# Tuning a minibinder against a peptidase's strand edge and helix

An exposed β-strand beside a helix poses a double chemical problem. The strand's backbone needs precisely placed hydrogen-bond partners, while the side chains around it mix hydrophobic groups, which favor burial, with charges, which need water or a polar partner. A 66-residue minibinder faced such a site on a peptidase S24/S26A/S26B/S26C domain-containing protein from unclassified Candidatus Rokubacteria. All structures and outcomes described here were predicted by computation, and none was measured experimentally.

Target sequence: MIDLLRDVLAREGACWVREASPSMAPLVRPGDELCLTPVPPARLRAGALVGYRRADRLVVHRVLARRRAFVVTKGDALGDPDSPVAWEDVVGRVVALRTPAGRRVDLAAFPWPLLDRALAVLAVVGARFEPGGPAWKALRAPFHLVARLARGAR

Starting binder sequence: MLRRKRYRDRRTGEVFLAIERYDPDEGYYVQFIQTFPDGSQMIFYVPMQVERVFAMLRDSGRYELL

Backbone model:
Amino acid sequence: MIDLLRDVLAREGACWVREASPSMAPLVRPGDELCLTPVPPARLRAGALVGYRRADRLVVHRVLARRRAFVVTKGDALGDPDSPVAWEDVVGRVVALRTPAGRRVDLAAFPWPLLDRALAVLAVVGARFEPGGPAWKALRAPFHLVARLARGAR
Amino acid sequence: MLRRKRYRDRRTGEVFLAIERYDPDEGYYVQFIQTFPDGSQMIFYVPMQVERVFAMLRDSGRYELL
């Protein structure tokens, strides 16, 4: 169904996808809806949330780094970065989040370009530490704060 | 009556549902659902008018109504 999603994005410029994975917690949680839009390689910046094809599945993770032929991504809640993502596997960028309770967060609006960059830096640094250790926990605190401010108390 | 149709992607062999739904705030829309062998699902919603969605599925030549 990924090819159908690509066709819809090309025609309409946007599509809402339901998130089933906890891999982007705490900001994105299972049951959230994410708005994808097409993104040219030149506009996909470090820190952005990207949807990409992994086999027959759609994965939504954070861009950590760009390379000429691929991007490096990671789930916020995961310990390790993903295998390199070829540009042809990139489906779109996430520009909005909608919670099951109906709260909408515009992830393309200020201050998200700055927050995204900061979270990507913390994810790169955090990947060097053992999950659950004191350094790793300290590096997760900004992720929890950003999620709380964006989503509200719950 | 809201439509619920099953399609096969002729290129991949994948089967999915196209379900017409109504939301008080969003109006009529189409939800696509693919269920994988492990029971997990891929779900997305199209911000297109319902008739444009079903016309796209019918007219593309790629999707076979089951």
């Amino acid at each position: 169904m990924i090819d159908l999603l690509r066709d819809v994005l090309a025609r309409e410029g946007a599509c809402w996808v339901r998130e089933a994975s906890p891999s982007m917690a705490p900001l994105v949680r299972p049951g959230d809806e994410l708005c994808l839009t097409p993104v040219p390689p030149a506009r996909l910046r470090a820190g952005a949330l990207v949807g990409y094809r992994r086999a027959d599945r759609l994965v939504v993770h954070r861009v950590l780094a760009r390379r000429r032929a691929f991007v490096v991504t990671k789930g916020d809640a995961l310990g390790d970065p993903d295998s390199p993502v070829a540009w042809e596997d990139v489906v779109g960028r996430v520009v909005a989040l909608r919670t099951p309770a109906g709260r909408r967060v515009d992830l393309a609006a200020f201050p998200w370009p700055l927050l995204d960059r900061a979270l990507a830096v913390l994810a790169v640094v955090g990947a060097r530490f053992e999950p659950g250790g004191p350094a790793w926990k300290a590096l997760r605190a900004p992720f929890h704060l950003v999620a709380r401010l964006a989503r509200g108390a719950r | 009556m809201l439509r619920r149709k099953r399609y096969r992607d002729r290129r991949t062999g994948e089967v999915f549902l196209a379900i017409e739904r109504y939301d008080p705030d969003e109006g009529y829309y189409v939800q696509f659902i693919q269920t994988f062998p492990d029971g997990s699902q891929m779900i997305f919603y199209v911000p297109m008018q319902v008739e444009r969605v079903f016309a796209m599925l019918r007219d593309s030549g790629r999707y076979e109504l089951l």

In the starting model, Ile43 and Tyr45 on binder strand 4 formed backbone hydrogen bonds with target Arg18 and Trp16. The binder's sheet covered target Met1, Ile2, Leu4 and Leu5, and its helix lay against target Val8, Arg11 and Glu12. Each candidate was made from the incumbent, the best design so far, and compared with it. All mutations were in the binder.

## M42F/Y45S

The strand 4 mutations M42F/Y45S increased predicted affinity, and this candidate became the incumbent. Phe42 retained methionine's contacts with target Met1, Ile2 and Leu58, though not Leu5. Ser45 kept the backbone bond to target Trp16 but surrendered tyrosine's packing against Trp16 and Glu33 and its hydrogen bond to Glu33. Neither mutation could be credited separately from this comparison.

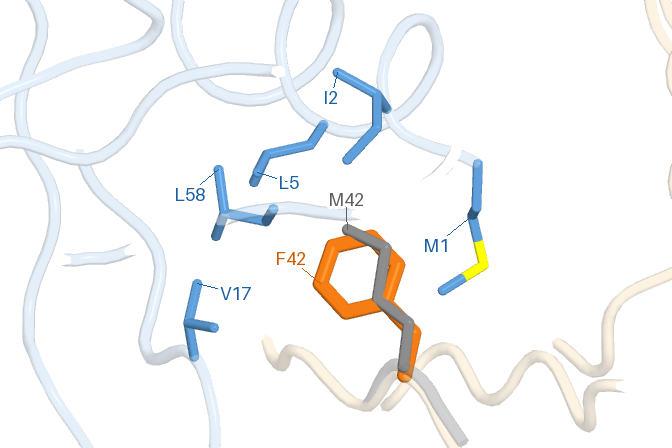
M42F is shown with the old side chain in gray, the new one in orange, and target Met1, Ile2, Leu5, Val17 and Leu58 in blue. Throughout, dashed lines are the polar contacts of just the one model drawn; only those that persist from model to model count as bonds in the text.

## F42Y/P47L

With F42Y/P47L, predicted affinity decreased sharply. Both strand 4 positions kept their target partners: Met1, Ile2 and Leu58 for Tyr42, and Trp16 for Leu47. Binder Gln34, however, lost its hydrogen bond to the target's Met1 backbone. A hydroxyl may have been costly among hydrophobic neighbors, although replacing the rigid proline could also have been responsible.

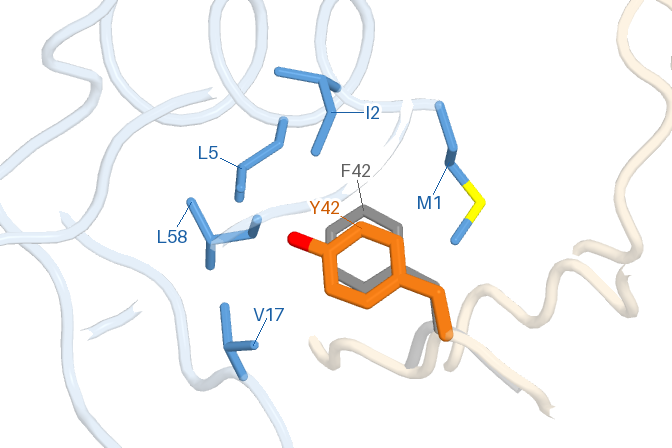
F42Y is shown with target Met1, Ile2 and Leu58.

## F44Y

F44Y, on strand 4, was expected to hurt binding. Phe44 lay among target Met1, Leu4, Leu5, Val8, Cys15 and Val17. Tyrosine lost the Val8 contact and added hydrogen bonds to the backbone of Met1 and Leu5. These bonds probably failed to repay the cost of removing water from a hydroxyl and fitting it into a nonpolar pocket.

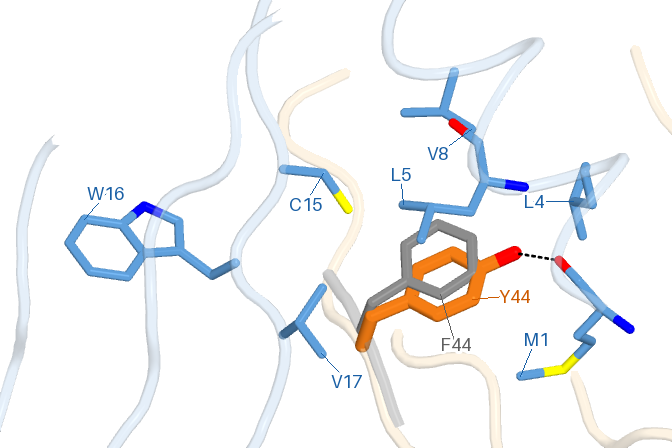
F44Y appears among target Met1, Leu4, Leu5, Val8, Cys15 and Val17.

## F36D/V46F

F36D/V46F caused a large decrease in predicted affinity. In the incumbent, Phe36 on strand 3 rested against target Arg57, and Val46 on strand 4 met target Val8 and Glu12. The candidate could not be placed reliably on the target, so its contacts offered no explanation. Lost aromatic packing at position 36 and crowding at position 46 were both plausible.

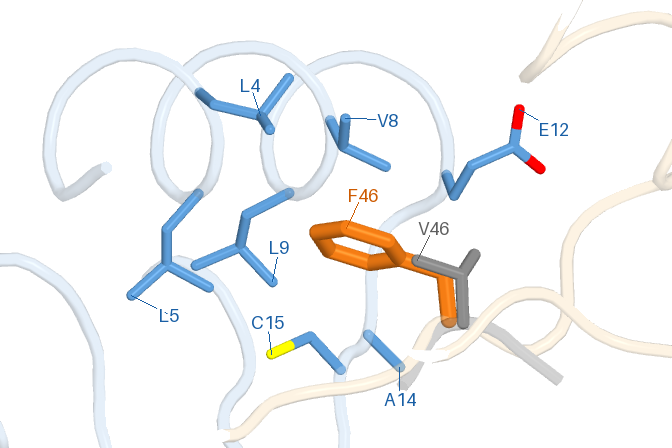
V46F is drawn with target Leu5, Val8, Glu12 and Cys15.

## F32Y

Predicted affinity decreased with F32Y, on strand 3. Either ring contacted target Met1 and Leu4, but in the candidate, binder Arg62 and Tyr63 no longer packed against target Asp3 and Leu4, respectively. Accommodating the hydroxyl may have disturbed these neighbors.

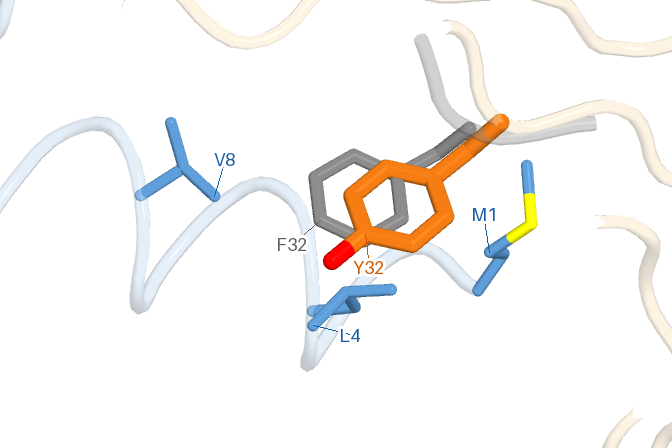
F32Y appears beside target Met1, Leu4 and Val8.

## S45F

The strand 4 mutation S45F decreased predicted affinity. Phenylalanine preserved serine's backbone bond to target Trp16 and added packing against Trp16, Arg18 and Glu33. The contacts alone did not explain the loss, though the ring may have screened charged groups from water without offering them a polar partner.

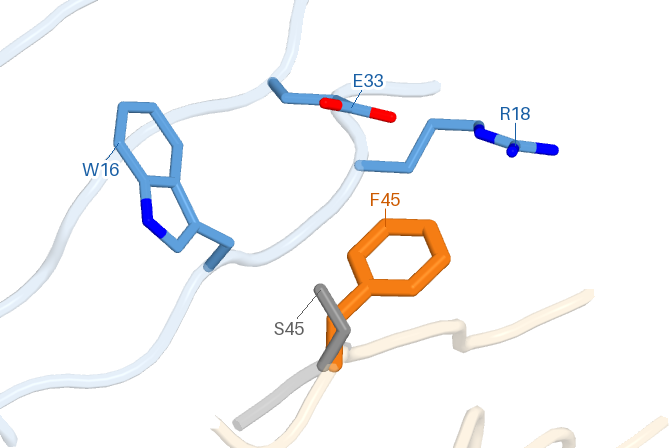
S45F is shown with target Trp16, Arg18 and Glu33.

## M56Y

M56Y, in the binder's helix, was expected to help binding and was carried forward. Met56 had contacted only target Arg11. Tyrosine kept that contact, packed against target Asp7 and formed a hydrogen bond with it. It probably suited this charged stretch because its ring could lie against the arginine while its hydroxyl reached a polar partner.

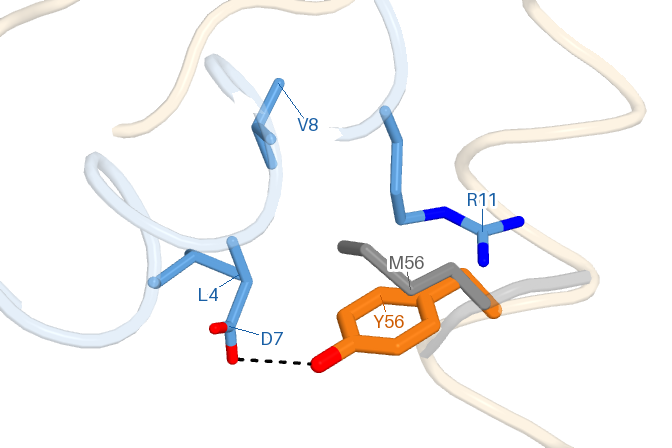
M56Y is drawn with target Leu4, Asp7, Val8 and Arg11.

## S40N/F42I

Combining S40N/F42I on strand 4 greatly decreased predicted affinity. Ser40 had hydrogen-bonded to target Arg57, which Asn40 only grazed. Ile42 still met target Met1 and Ile2 but no longer reached Leu58. Despite some new contacts elsewhere, binder Arg52 lost its bond to the target's Arg11 backbone, and Tyr56 its packing against target Asp7. Either mutation could have driven the decline.

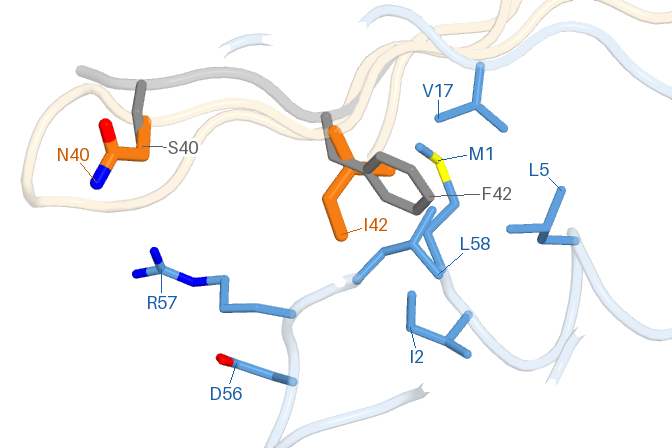
S40N/F42I appears with target Met1, Ile2, Arg57 and Leu58.

## F36Y

F36Y, on strand 3, left predicted affinity about the same, so the incumbent stayed. Tyrosine maintained the ring's contact with target Arg57 and added packing against target Asp56 and a hydrogen bond to its backbone. That bond may merely have replaced one to water.

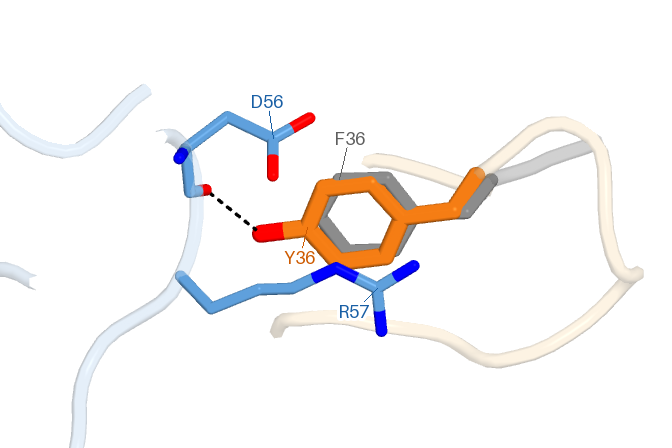
F36Y is shown beside target Asp56 and Arg57.

## Q49N

The loop mutation Q49N made little difference to predicted affinity and was not retained. Gln49 had touched target Glu12, whereas the shorter asparagine found no lasting partner. Binder Val53 picked up a contact with Glu12, suggesting that the original was either minor or readily replaced.

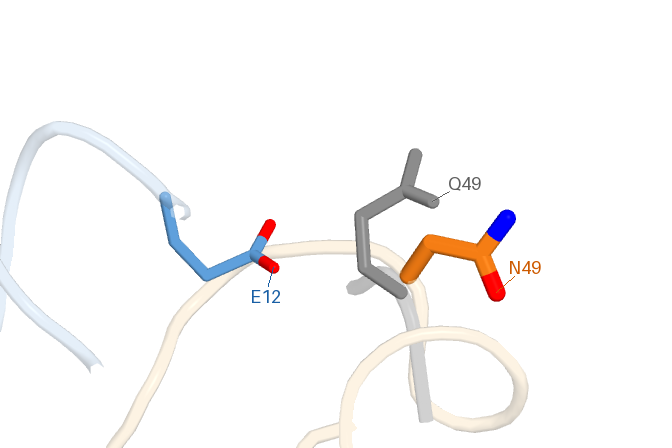
Q49N is drawn with target Glu12.

## F32Y/Y63Q

F32Y/Y63Q was expected to hurt binding severely. Tyr32 still met target Met1 and Leu4, but Gln63 on strand 5 gave up tyrosine's contact with Leu4. Binder Gln34 and Arg52 lost their hydrogen bonds to the target backbone, although Arg62 gained a salt bridge to target Asp7. F32Y had been unfavorable in an earlier incumbent, and uncovering Leu4 plausibly added to the penalty.

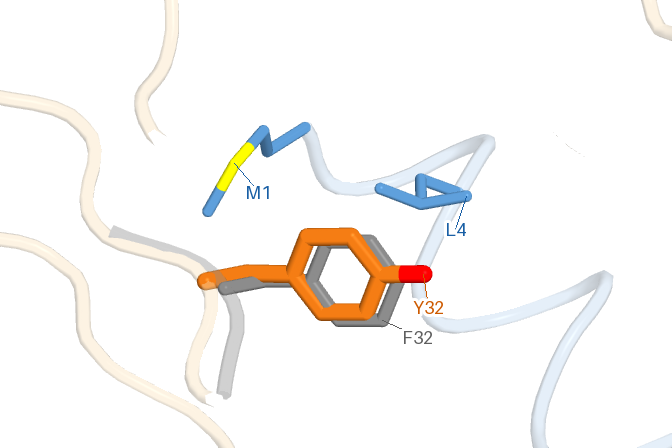
F32Y is shown with target Met1 and Leu4.

## S45G

After S45G, predicted affinity decreased. Glycine made the same backbone bond to target Trp16 as serine, so the contacts gave no reason for the difference. Its flexibility may have made strand 4 more costly to hold in the pairing conformation.

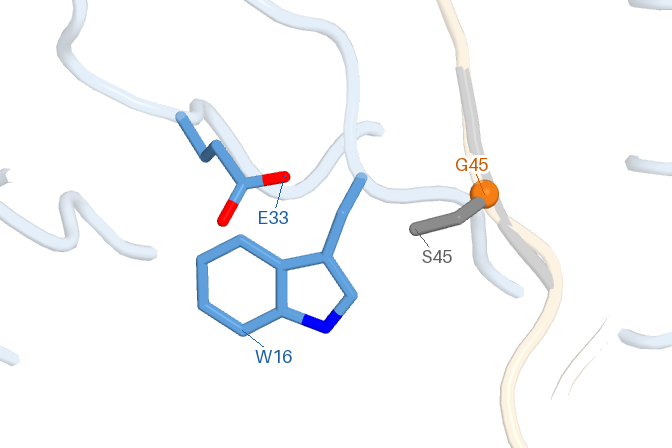
S45G appears beside target Trp16 and Glu33.

## F42L

F42L lowered predicted affinity. Leucine reached the same target residues from strand 4 as phenylalanine: Met1, Ile2 and Leu58. Elsewhere, binder Phe36 and Met48 gained contacts, while Val46, Arg52 and Tyr56 lost some with the target helix. The broad, flat ring probably filled this site better than a smaller branched chain.

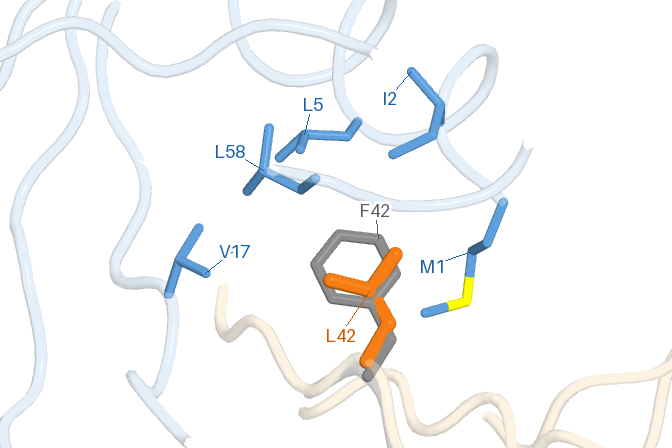
F42L is drawn among target Met1, Ile2 and Leu58.

## Q34F/Q49L

The pair Q34F/Q49L was expected to hurt binding. On strand 3, Phe34 packed against target Met1 and Leu4 but could not reproduce glutamine's hydrogen bond to the Met1 backbone. Binder Phe16 and Phe32 lost contact with Met1 as Glu14 and Phe36 gained it. In the loop, Leu49 let go of target Glu12. Because Q49N had lost that contact harmlessly, position 34 was the likelier cause, though it was not isolated.

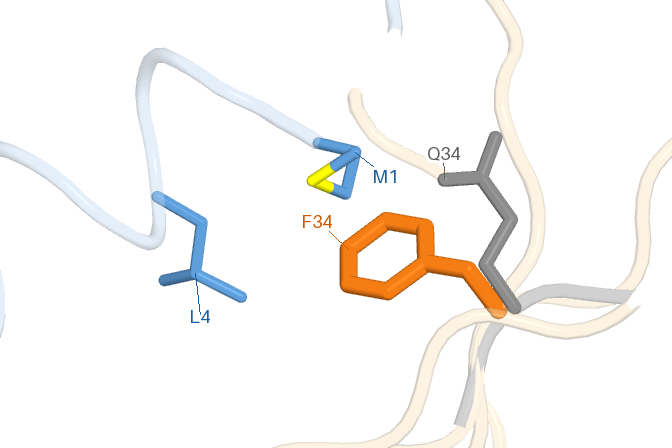
Q34F is shown with target Met1 and Leu4.

## R11V/M48R

Predicted affinity increased with R11V/M48R, and both loop mutations entered the incumbent. Neither binder position had a persistent target contact before or after, leaving the gain unexplained by direct interactions. Loop conformation or longer-range electrostatics might have contributed, and the two mutations' effects could not be separated.

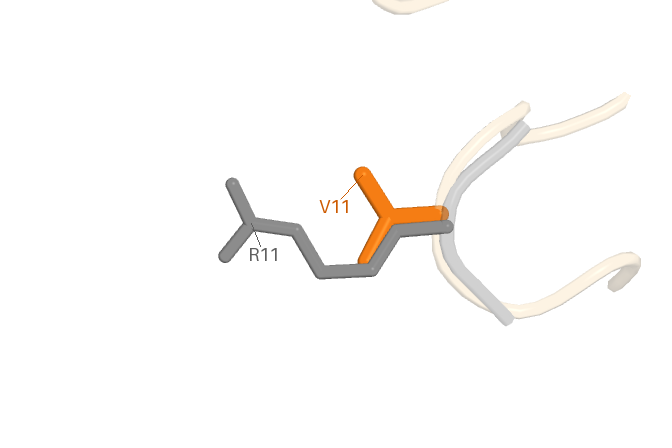
The binder mutation R11V is shown with no target residue near enough to draw.

## I43F/L57G

I43F/L57G brought a steep decrease in predicted affinity. Phe43 on strand 4 preserved isoleucine's backbone bond and packing with target Arg18. Binder Leu57 had only brushed target Leu4, and glycine lost even that. Binder Arg52 also lost its hydrogen bond to the target's Arg11 backbone and its salt bridge to Glu12. Glycine may have loosened the helix that it shared with Arg52, although a penalty from Phe43 remained possible.

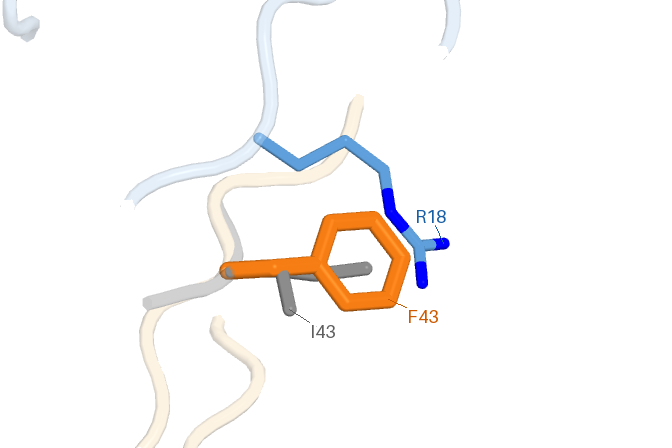
I43F appears beside target Arg18.

## Q34L/F36Y

On strand 3, Q34L/F36Y was expected to hurt binding greatly. Leu34 contacted target Met1 and Leu4 but lacked glutamine's bond to the Met1 backbone. Tyr36 kept target Arg57, reached Met1 and bonded to the Asp56 backbone. The binder shifted, forming new hydrogen bonds through its Asp9 and Gln41 while Phe16 left target Leu4. Since F36Y alone had been neutral earlier, the likely cause was losing Gln34, by itself or in combination.

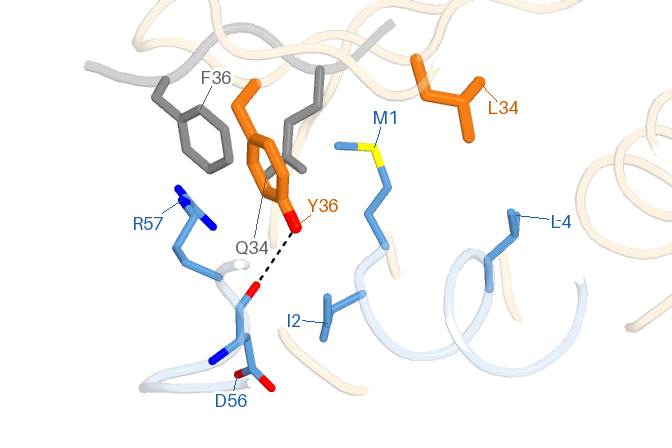
Q34L/F36Y is shown with target Met1, Leu4, Asp56 and Arg57, the old binder superimposed on the new pose.

## F44M

With F44M, predicted affinity was essentially unchanged, and the incumbent kept Phe44. Methionine reached the same target residues from strand 4: Met1, Leu4, Leu5, Cys15 and Val17. Binder Phe42 also gained contact with Val17. Together with F44Y, this suggested that the pocket needed nonpolar bulk more than an aromatic ring.

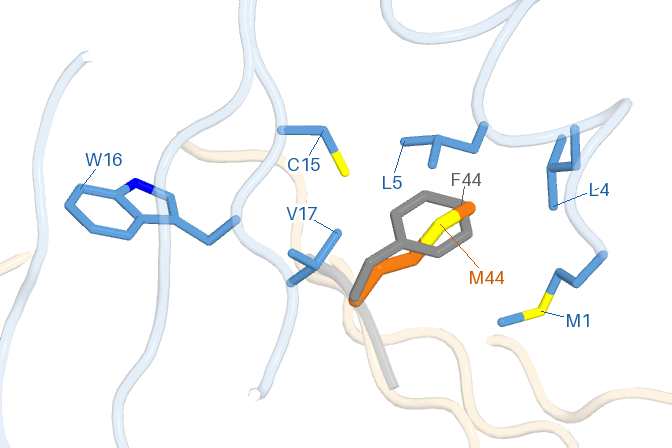
F44M is drawn among target Met1, Leu4, Leu5, Cys15 and Val17.

## F36N

F36N decreased predicted affinity. Asparagine on strand 3 scarcely reached target Arg57, against which phenylalanine had packed. Binder Arg52 gained packing against target Glu12, and Glu14 no longer sat near the like charge of target Asp56, but these changes apparently did not compensate. Given the tolerance for tyrosine, a ring against the arginine seemed to be the useful feature.

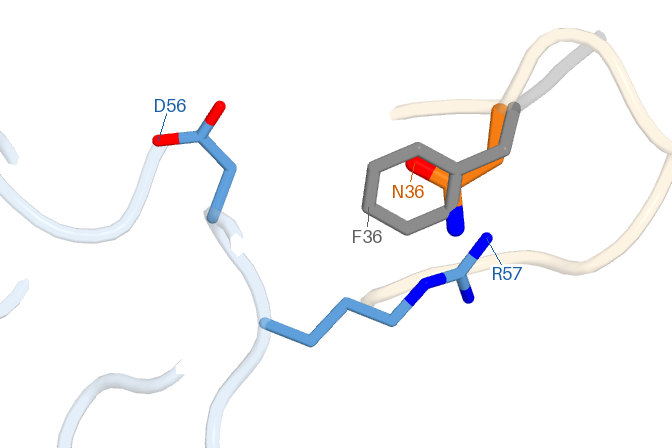
F36N appears beside target Asp56 and Arg57.

## The final design: R11V/M42F/Y45S/M48R/M56Y

The best design combined M42F/Y45S, M56Y and R11V/M48R. Its predicted affinity was far higher than that of the starting binder, and its interface was modelled with confidence.

Final binder sequence: MLRRKRYRDRVTGEVFLAIERYDPDEGYYVQFIQTFPDGSQFIFSVPRQVERVFAYLRDSGRYELL

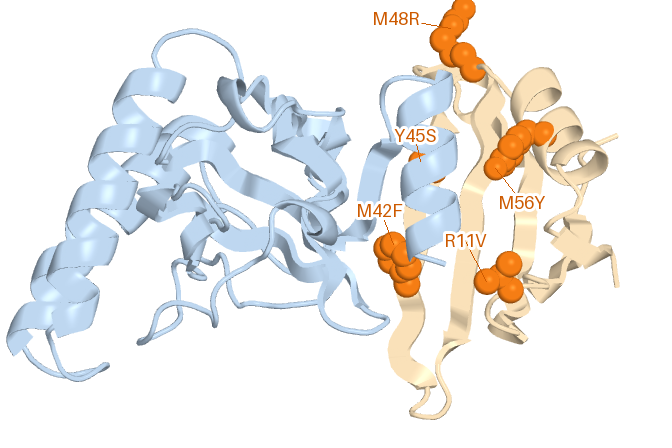
The final complex is shown with the target in pale blue, the binder in pale orange, and side chains that differ from the start as orange spheres.

## What this target wants from a binder

The predictions favored a binder strand paired with the backbone of target Trp16 and Arg18, and nonpolar side chains over the patch around target Met1, Leu4 and Leu5. On the binder, that meant phenylalanine at positions 32 and 42, and phenylalanine or methionine at 44. At 45, small, polar serine was preferred to both glycine and phenylalanine.

Around this core, the predictions favored tyrosine at binder position 56, meeting target Asp7 and Arg11, and an aromatic ring at 36 against target Arg57. The best design also kept hydrogen bonds from Gln34, Ser40 and Arg52 to target Met1, Arg57 and Arg11, respectively, though no single mutation isolated their value. Binder Val11 and Arg48 were favored as a pair without any steady contact.

The predictions argued against adding hydroxyls to the hydrophobic core, shrinking the rings at 36 and 42, and putting glycine in the paired strand. Less certainly, because the evidence came from double mutations, they disfavored glycine in the helix, hydrophobic replacements for Gln34 and removal of Tyr63. Extra contacts were not enough to raise predicted affinity, which appeared to depend on matching each side chain's shape and polarity to its surroundings.